Designing a helical minibinder against S-crystallin 4-like

This site on S-crystallin 4-like, from Xenia sp. Carnegie-2017, mixes oily and aromatic side chains with charged ones. A binder has to cover the former without stranding the latter away from water or a partner. Nothing here was measured: all structures and outcomes come from structure prediction.

The target sequence, possibly one domain of the protein, is: MAILRFLPREHGFMPETSLEIALADGIVDQIQDCVLKVIKMWFTKSPEKEKVKQDLNDNYFPKNLSYFEKMFQKNCKGQTYFFGEKVTYADINFFCFVNGFILSGQLEVPPILANYPGLTKTYTAMLNEPKLQNYLKNRPKTDGR

The starting binder, with two helices, is: GKSKKEKKSERDILIDLIIQMDKLQQKFQSFAKRFEKTGKPFNPDEFILAIVAFFFFRLAMLR

A model of the two together, with the target as the first chain:
């Protein structure tokens, strides 16, 4: 919980207000739960893995993405990131969840974001960073499990 | 071109964080592949706890 918040504070990726920090902390806690579900699925053996994977894709991820989209729309102030014009640790954690754990580092906007315009906006802004694109283009290709 | 005197920007720090998290993710996938090959039983709850401890250690090293 606190781990994913320490580093952004030292480097200025904080929301402005105490309320926004509390909201960001809640978003990150739920992102961590999403990440742990993926990791648990990776270490589940077939054929049970396929049932777990199907449930994540059909039920768990859509439920959580809807929650994240609601939080984005409530707090983005019409801007690019969860809490406005400036990137925060909420955006960093969300990007890493989607790109790293859903896509295994692929340079693309995944179809699962199609119904979530706010989440697509923050994800795409991060994906378009030139250094990140260069890294992802040169990343070893790995199969998602 | 960037100046040789230019210190790492906030954006560069952001991208470095993302890259480090991706490298961590790659290690977990590699371990999952080895686990599948060995056929050894695995306790997912202990593995999740190890992952949380590893994230804490990684973030502490970035201070």
């Amino acid at each position: 919980m606190a781990i994913l918040r320490f580093l952004p504070r030292e480097h200025g990726f904080m929301p402005e207000t105490s309320l926004e920090i509390a909201l960001a902390d809640g978003i990150v806690d739920q992102i961590q739960d999403c990440v742990l579900k993926v990791i648990k699925m990776w270490f589940t053996k077939s054929p049970e893995k396929e049932k777990v994977k199907q449930d994540l894709n059909d039920n768990y991820f859509p439920k959580n993405l809807s929650y994240f989209e609601k939080m984005f729309q409530k707090n983005c102030k019409g801007q690019t990131y969860f809490f406005g014009e400036k990137v925060t640790y909420a955006d960093i954690n969300f990007f890493c969840f989607v790109n790293g754990f859903i896509l295994s580092g692929q340079l693309e906007v995944p179809p699962i974001l199609a119904n979530y315009p706010g989440l697509t906006k923050t994800y795409t802004a991060m994906l378009n960073e030139p250094k990140l694109q260069n890294y992802l283009k040169n990343r070893p290709k790995t199969d998602g499990r | 071109g960037k100046s040789k005197k230019e210190k790492k920007s906030e954006r560069d720090i952001l991208i470095d964080l993302i890259i480090q998290m991706d490298k961590l993710q790659q290690k977990f996938q590699s371990f999952a592949k080895r686990f599948e090959k060995t056929g050894k039983p695995f306790n997912p709850d202990e593995f999740i706890l190890a992952i949380v401890a590893f994230f804490f250690f990684r973030l502490a090293m970035l201070r």

Each candidate is built from and compared with the working design, the best so far. Substitutions are always in the binder.

The first candidate changes Glu10 to Gln, Arg11 to Ile, Lys33 to Arg and Phe56 to Tyr. Glu10 touches target Phe13, Arg11 pairs with target Glu129, Lys33 meets target Arg145, and Phe56 has no stable partner. The set is predicted to be neutral and is not kept. The Glu129 salt bridge disappears, while Gln10 gains a hydrogen bond to the backbone of target His11, perhaps compensating.

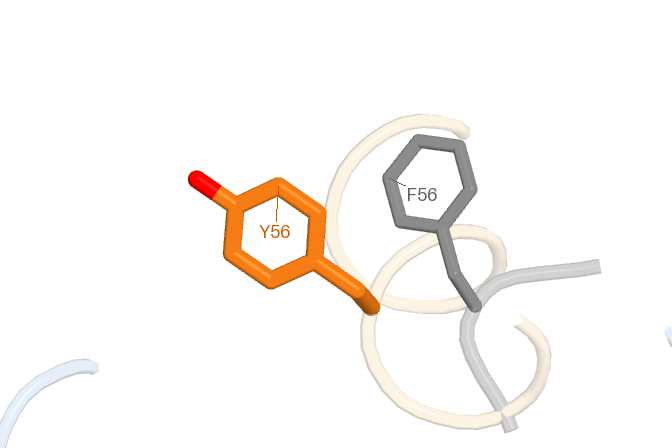
Phe56 to Tyr in overlay, with no target residue near enough to draw; close-ups show old side chains in gray, new ones in orange and target residues in blue. Here and below, any dashes link polar atoms that lie close in one sampled model; the text counts only contacts that most of the models share.

Next come Ile15 to Leu, Gln25 to His and Leu59 to Glu. Ile15 lies against target Glu129, Lys131 and Leu132, Gln25 hydrogen-bonds to target Gly100 and Arg139, and Leu59 touches target Leu7. Together they are predicted to be harmful. No reliable binding arrangement emerges, but histidine may be unable to reproduce glutamine's bonds.

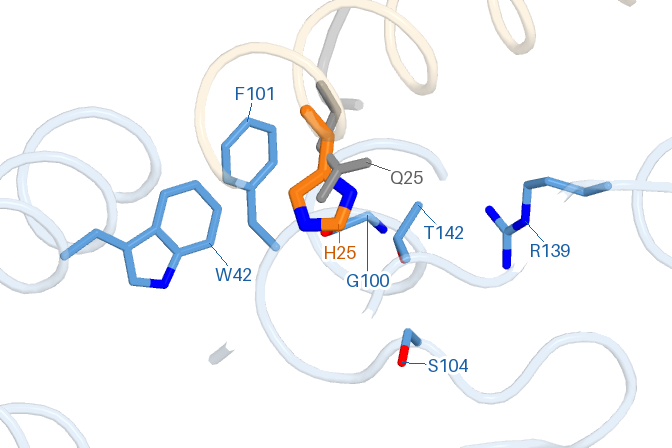
Gln25 to His, near target Trp42, Gly100, Phe101 and Arg139.

Asp22 to Asn and Phe28 to Gln alter an acid bonded to target Tyr135 and Arg139 and a ring resting on target Ile39 and Trp42. The pair is predicted to be deleterious, leaving the binder's placement uncertain. Losing either the charge or the nonpolar cover could be responsible.

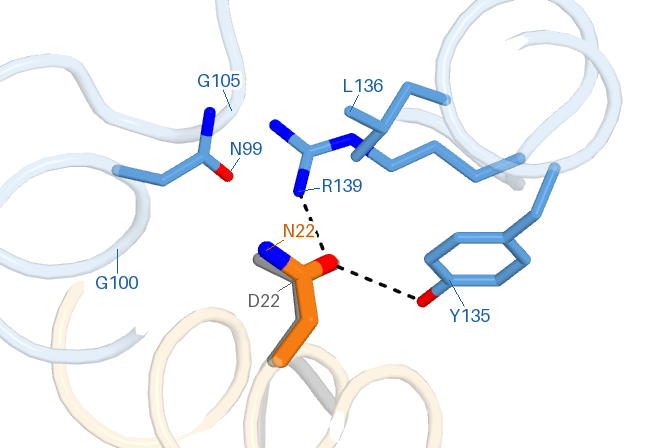
Asp22 to Asn, near target Tyr135 and Arg139.

Another candidate combines Ile15 to Trp, Asp22 to Glu, Gln29 to Trp and Arg63 to Tyr. Besides the Ile15 and Asp22 contacts, this affects Gln29's hydrogen bonds to target Ser104 and Thr142 and Arg63's salt bridge to target Glu10. It is predicted to be very harmful, with no dependable docking. The bulky tryptophans may crowd the interface.

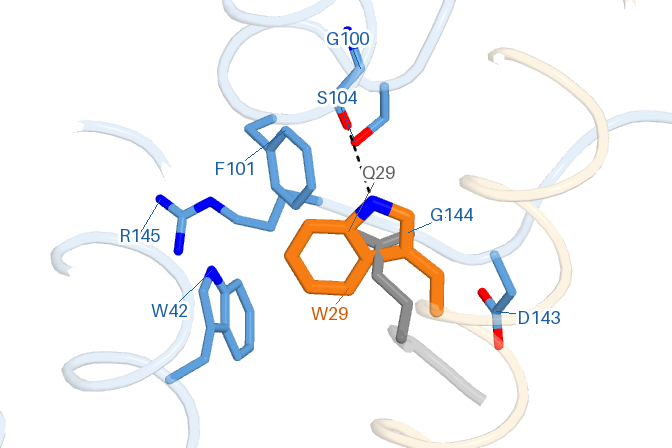
Gln29 to Trp, near target Trp42, Phe101 and Ser104.

Leu14 sits among target Phe13, Val87, Ile92 and Met126, Phe35 on target Phe43 and Lys45, and Ile51 on target Ile39. Changing Leu14 to Met, Phe35 to Ile and Ile51 to Val is predicted to be harmless, without displacing the working design. Met14 keeps leucine's partners. The smaller residues only graze theirs, possibly offset by new contacts along the binder's second helix.

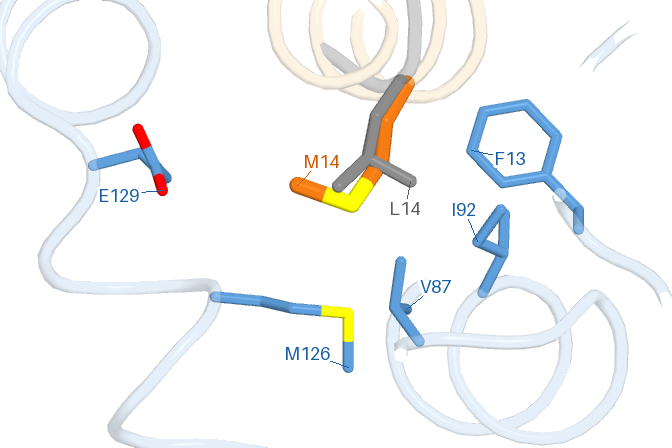
Leu14 to Met, among target Phe13, Val87, Ile92 and Met126.

Leu17 to Met and Ile18 to Leu accompany Asp22 to Met and Gln25 to His. Leu17 touches target Phe13, Ile18 nestles against target Phe95, Cys96, Met126 and Leu132, and the other two bond to target Arg139. The result is predicted to be deleterious. The complex is poorly defined, plausibly because the arginine loses these polar partners.

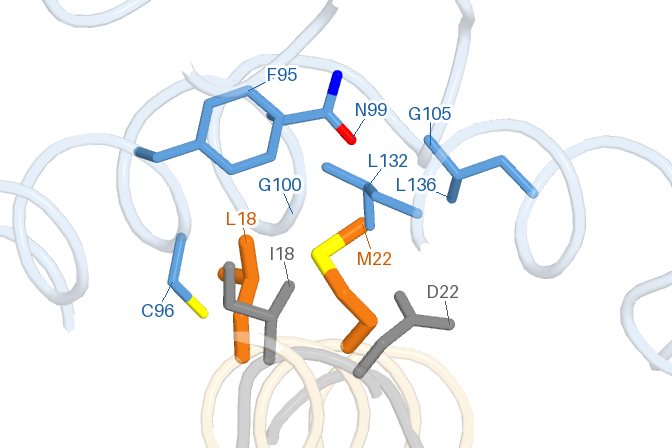
Asp22 to Met and Ile18 to Leu, near target Phe95, Cys96 and Leu132.

Gln26 to Ala removes a hydrogen-bond partner of target Tyr135, and Phe47 to Tyr modifies a ring touching target Phe43. This is predicted to be neutral and is set aside. Neither new residue holds a lasting contact, suggesting that the originals contribute little here.

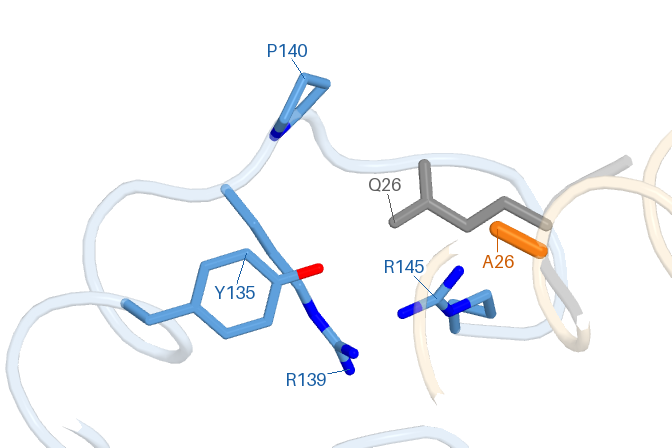
Gln26 to Ala, near target Tyr135 and Arg139.

Ile15 to Trp returns, with Lys23 to Leu and Ala32 to Gly. Ile15 adjoins target Leu132, Lys23 brushes target Tyr135, and Ala32 meets target Trp42 and Phe43. The combination is predicted to be strongly deleterious, and no trustworthy complex forms. Tryptophan may again be too large, and glycine can loosen a helix.

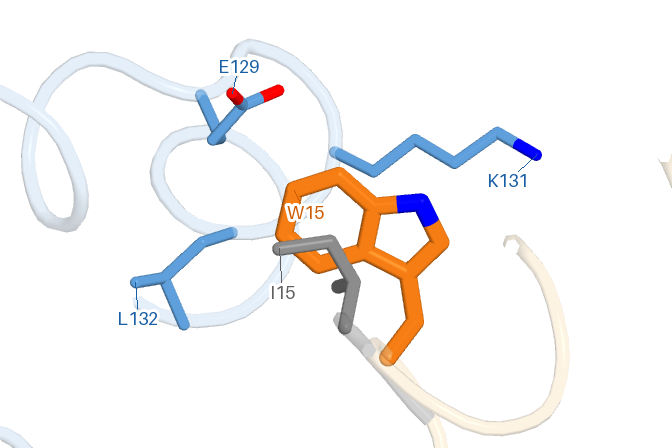
Ile15 to Trp, near target Glu129, Lys131 and Leu132.

Phe28 to Pro, Phe35 to Met and Leu59 to Thr replace residues lying on target Trp42, Phe43 and Leu7, respectively. They are predicted to be harmful, with the binding geometry unresolved. Proline is a likely cause, since it removes a ring and interrupts the helix's backbone hydrogen bonds.

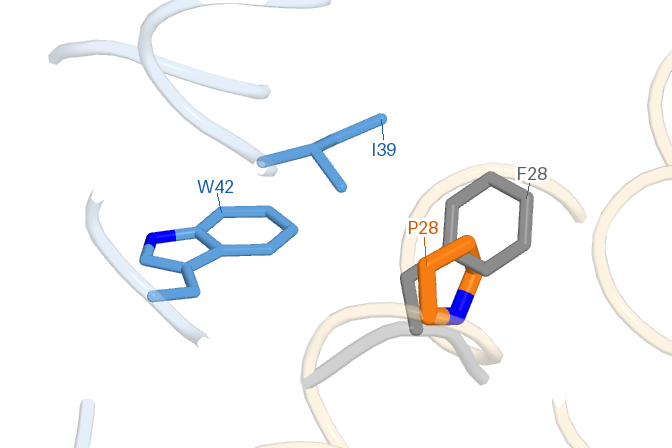
Phe28 to Pro, beside target Ile39 and Trp42.

The next candidate has Ile19 to Glu, Glu36 to Leu and Phe47 to Tyr. Ile19 rests on target Tyr135, Glu36 pairs with target Arg145, and Phe47 touches target Phe43. It is predicted to be very harmful and cannot be placed reliably. Tyr47 was tolerated earlier, so suspicion falls on the charge beside Tyr135 or the removed salt bridge.

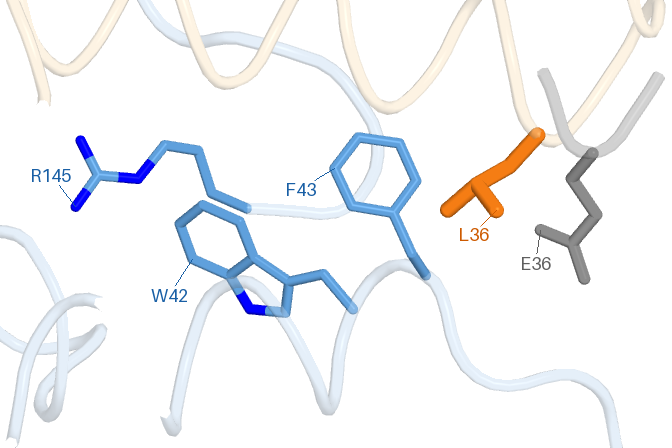
Glu36 to Leu, near target Trp42, Phe43 and Arg145.

Leu14 to Met is now paired with Gln29 to Glu, at the pocket by target Val87 and the hydrogen bonds to target Ser104 and Thr142. The pair is predicted to be beneficial and enters the working design. Met14 also reaches target Glu129, and Glu29 keeps glutamine's contacts. Since Met14 appeared in a neutral candidate, the new charge, near target Arg145, may matter, though neither substitution is tested alone.

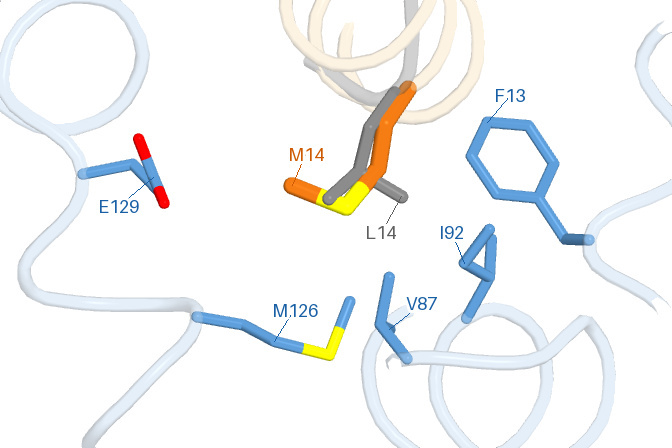
Leu14 to Met, with target Phe13, Val87, Ile92, Met126 and Glu129.

Arg11 to Lys, Phe54 to Tyr, Leu62 to Phe and Arg63 to His follow. Arg11 pairs with target Glu129, Arg63 now touches target Arg9, and the others have no regular partner. The group is predicted to be helpful and is carried forward. Lys11 preserves the salt bridge, Phe62 reaches target Ile92, and His63 meets target Tyr89, probably seating the binder's tail better.

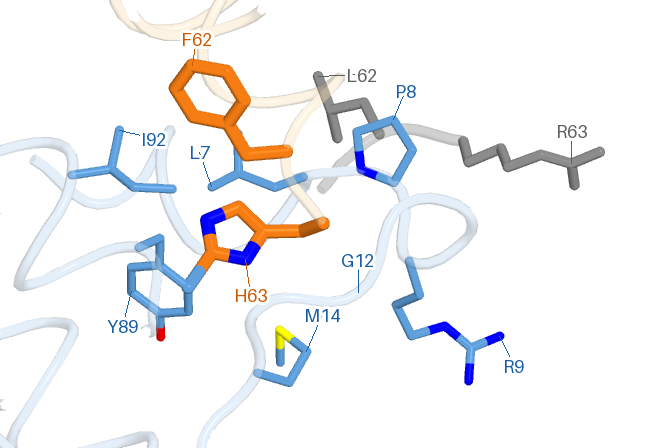
Arg63 to His and Leu62 to Phe in overlay, near target Arg9, Tyr89 and Ile92.

Phe28 to Lys and His63 to Tyr replace a ring now skimming target Trp42 and Phe43 and another against target Tyr89. This candidate is predicted to be severely deleterious, with no credible placement. Lysine may be poorly solvated among aromatics, although Tyr63 also appeared in an earlier large setback.

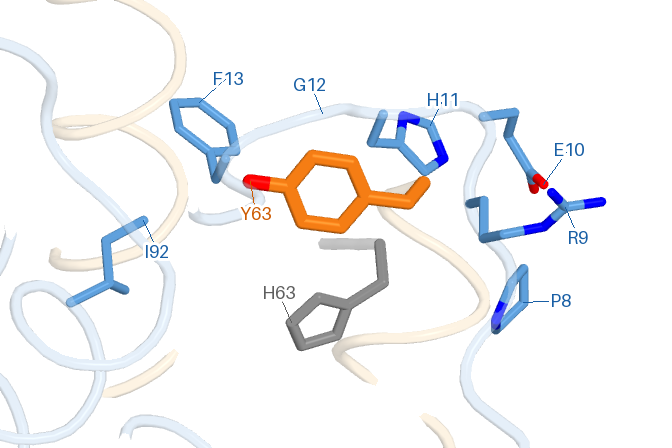
His63 to Tyr in overlay, near target Arg9, Glu10 and His11.

Ile48, which grazes target Lys40, and His63, on target Tyr89, change next: Ile48 to Asn and His63 to Arg. The outcome is predicted to be neutral, so the working design stands. Asn48 makes no persistent contact and Arg63 only brushes target Glu10 and His11, suggesting that histidine is dispensable.

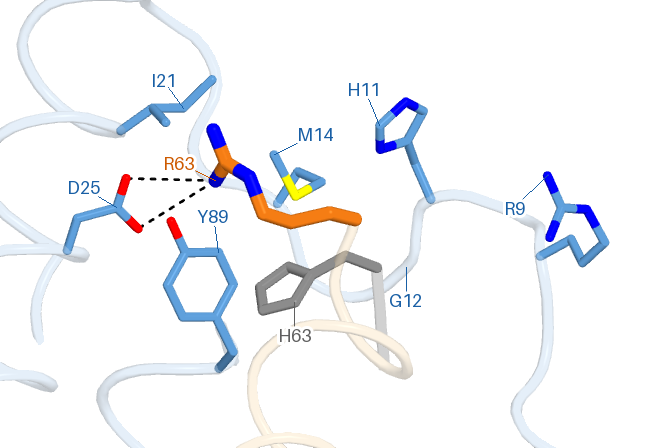
His63 to Arg, near target His11, Asp25 and Tyr89.

Ile18 to Asp and Phe35 to Ile affect packing against target Phe95, Cys96 and Leu132, and against target Phe43 and Lys45. They are predicted to be very harmful, and the docking becomes uncertain. Ile35 was tolerated before, making a charge buried at position 18 the likelier cause.

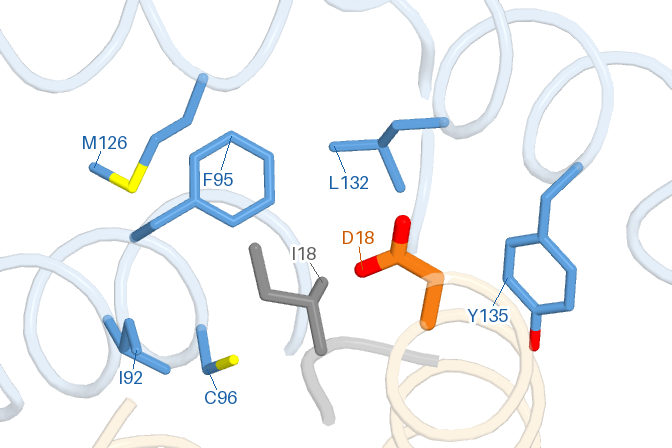
Ile18 to Asp in overlay, among target Phe95, Cys96 and Leu132.

Ile15 to Val, Ile19 to Ala and Phe42 to Pro shrink residues touching target Leu132, Tyr135 and Phe43, respectively. The trio is predicted to be beneficial and is adopted. Those contacts survive, Val15 trades target Glu129 for Tyr135, and binder Gln26 shifts its hydrogen bond to target Thr142. Smaller side chains may let the helix settle, while proline may stiffen the binder's loop.

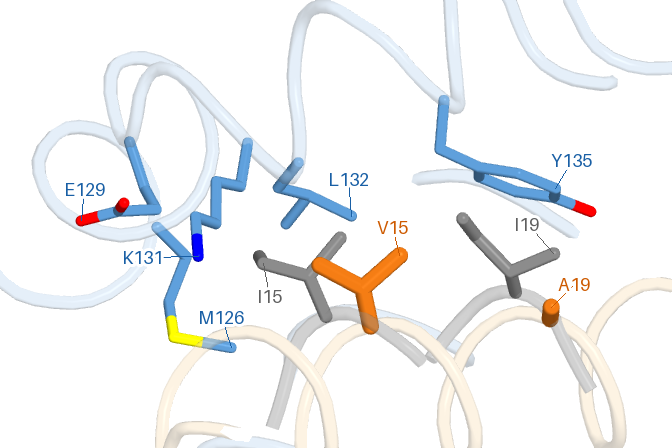
Ile15 to Val and Ile19 to Ala, near target Lys131, Leu132 and Tyr135.

Gln25 to Arg, Phe47 to Glu and Ile51 to Lys put charges in place of a bond to the backbone of target Gly100 and nonpolar contacts around target Ile39. The effect is predicted to be deleterious. The binder shifts, Arg25 sits near the like-charged target Arg139, and the second helix loses contacts with target Val28, Gln32 and Leu36. Repulsion and lost packing probably both contribute.

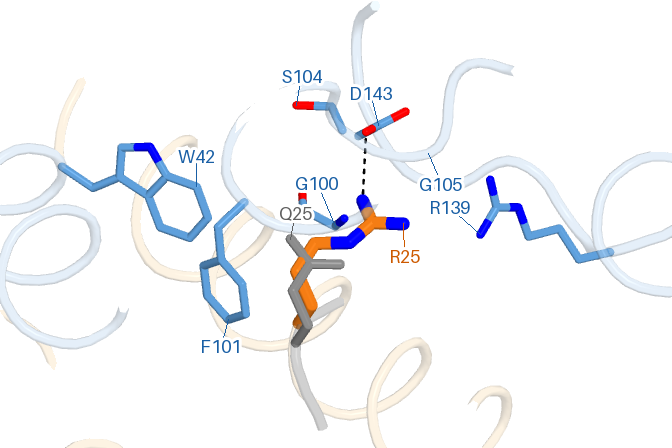
Gln25 to Arg, near target Trp42, Gly100, Phe101 and Arg139.

Phe35 to Ile recurs with Ala60 to Ser and Met61 to Ile. Phe35 spans target Phe43, Thr44 and Lys45, Ala60 touches target Leu7, and Met61's backbone bonds to target His11. These are predicted to be harmful. Ile35 retains only Phe43, Ser60 scarcely reaches Leu7, and Ile61 loses contact. As Ile35 was once tolerated, the losses may be cumulative.

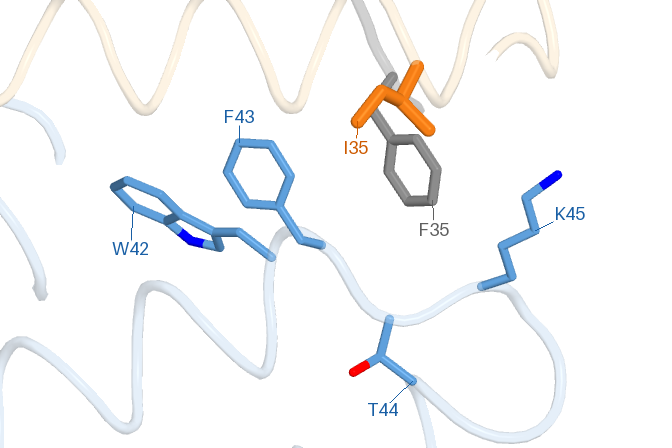
Phe35 to Ile, beside target Phe43, Thr44 and Lys45.

Ser30 to Tyr, Arg58 to Trp and Leu59 to Met come next. Ser30 grazes target Gly144, Arg58 bonds to target Asp29 and Gln32, and Leu59 now lacks a partner. The set is predicted to be helpful and is kept. Tyr30 lies on Gly144, Trp58 moves onto target Ile92 and Asn93, and Met59 stays free. Added aromatic packing apparently outweighs the lost salt bridge.

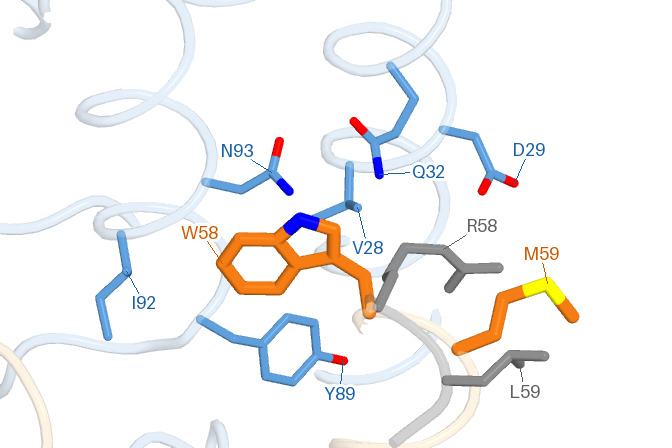
Arg58 to Trp and Leu59 to Met, near target Asp29, Gln32, Ile92 and Asn93.

This is the best design overall, predicted to be far better than the start and to have a well-defined interface: GKSKKEKKSEKDIMVDLIAQMDKLQQKFEYFAKRFEKTGKPPNPDEFILAIVAYFFFWMAMFH

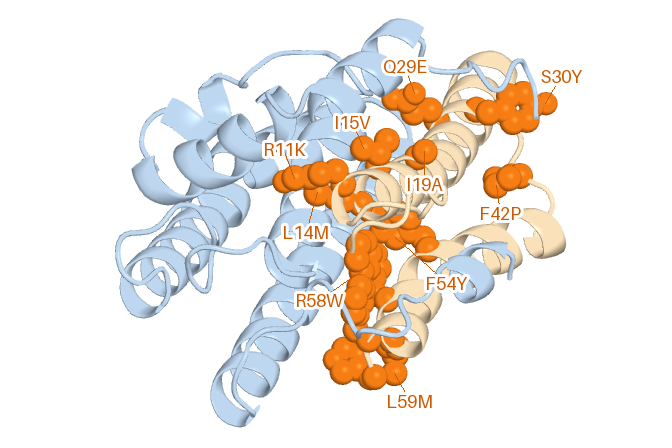
The whole final complex, with the target pale blue, the binder pale orange and side chains that differ from the start as orange spheres.

Substitutions came in groups, so individual preferences are inferences. The predictions favor a nonpolar face on the binder's first helix: Met14 and Ile18 against the target patch of Ile92, Phe95 and Leu132, small residues at 15 and 19 beside target Tyr135, and Phe28 and Phe35 by target Trp42 and Phe43. They favor Asp22 paired with target Arg139, Gln25 bonded to the backbone of target Gly100, and Glu29 bonded to target Ser104. On the second helix, aromatic residues at 58 and 62 appear to suit the surface around target Tyr89 and Ile92.

The predictions disfavor bulk at binder position 15, acids at 18 or 19, positive charge at 25, polar residues at 28, charges at 47 and 51, and proline or glycine within the first helix. Tyrosine at 63 is also suspect.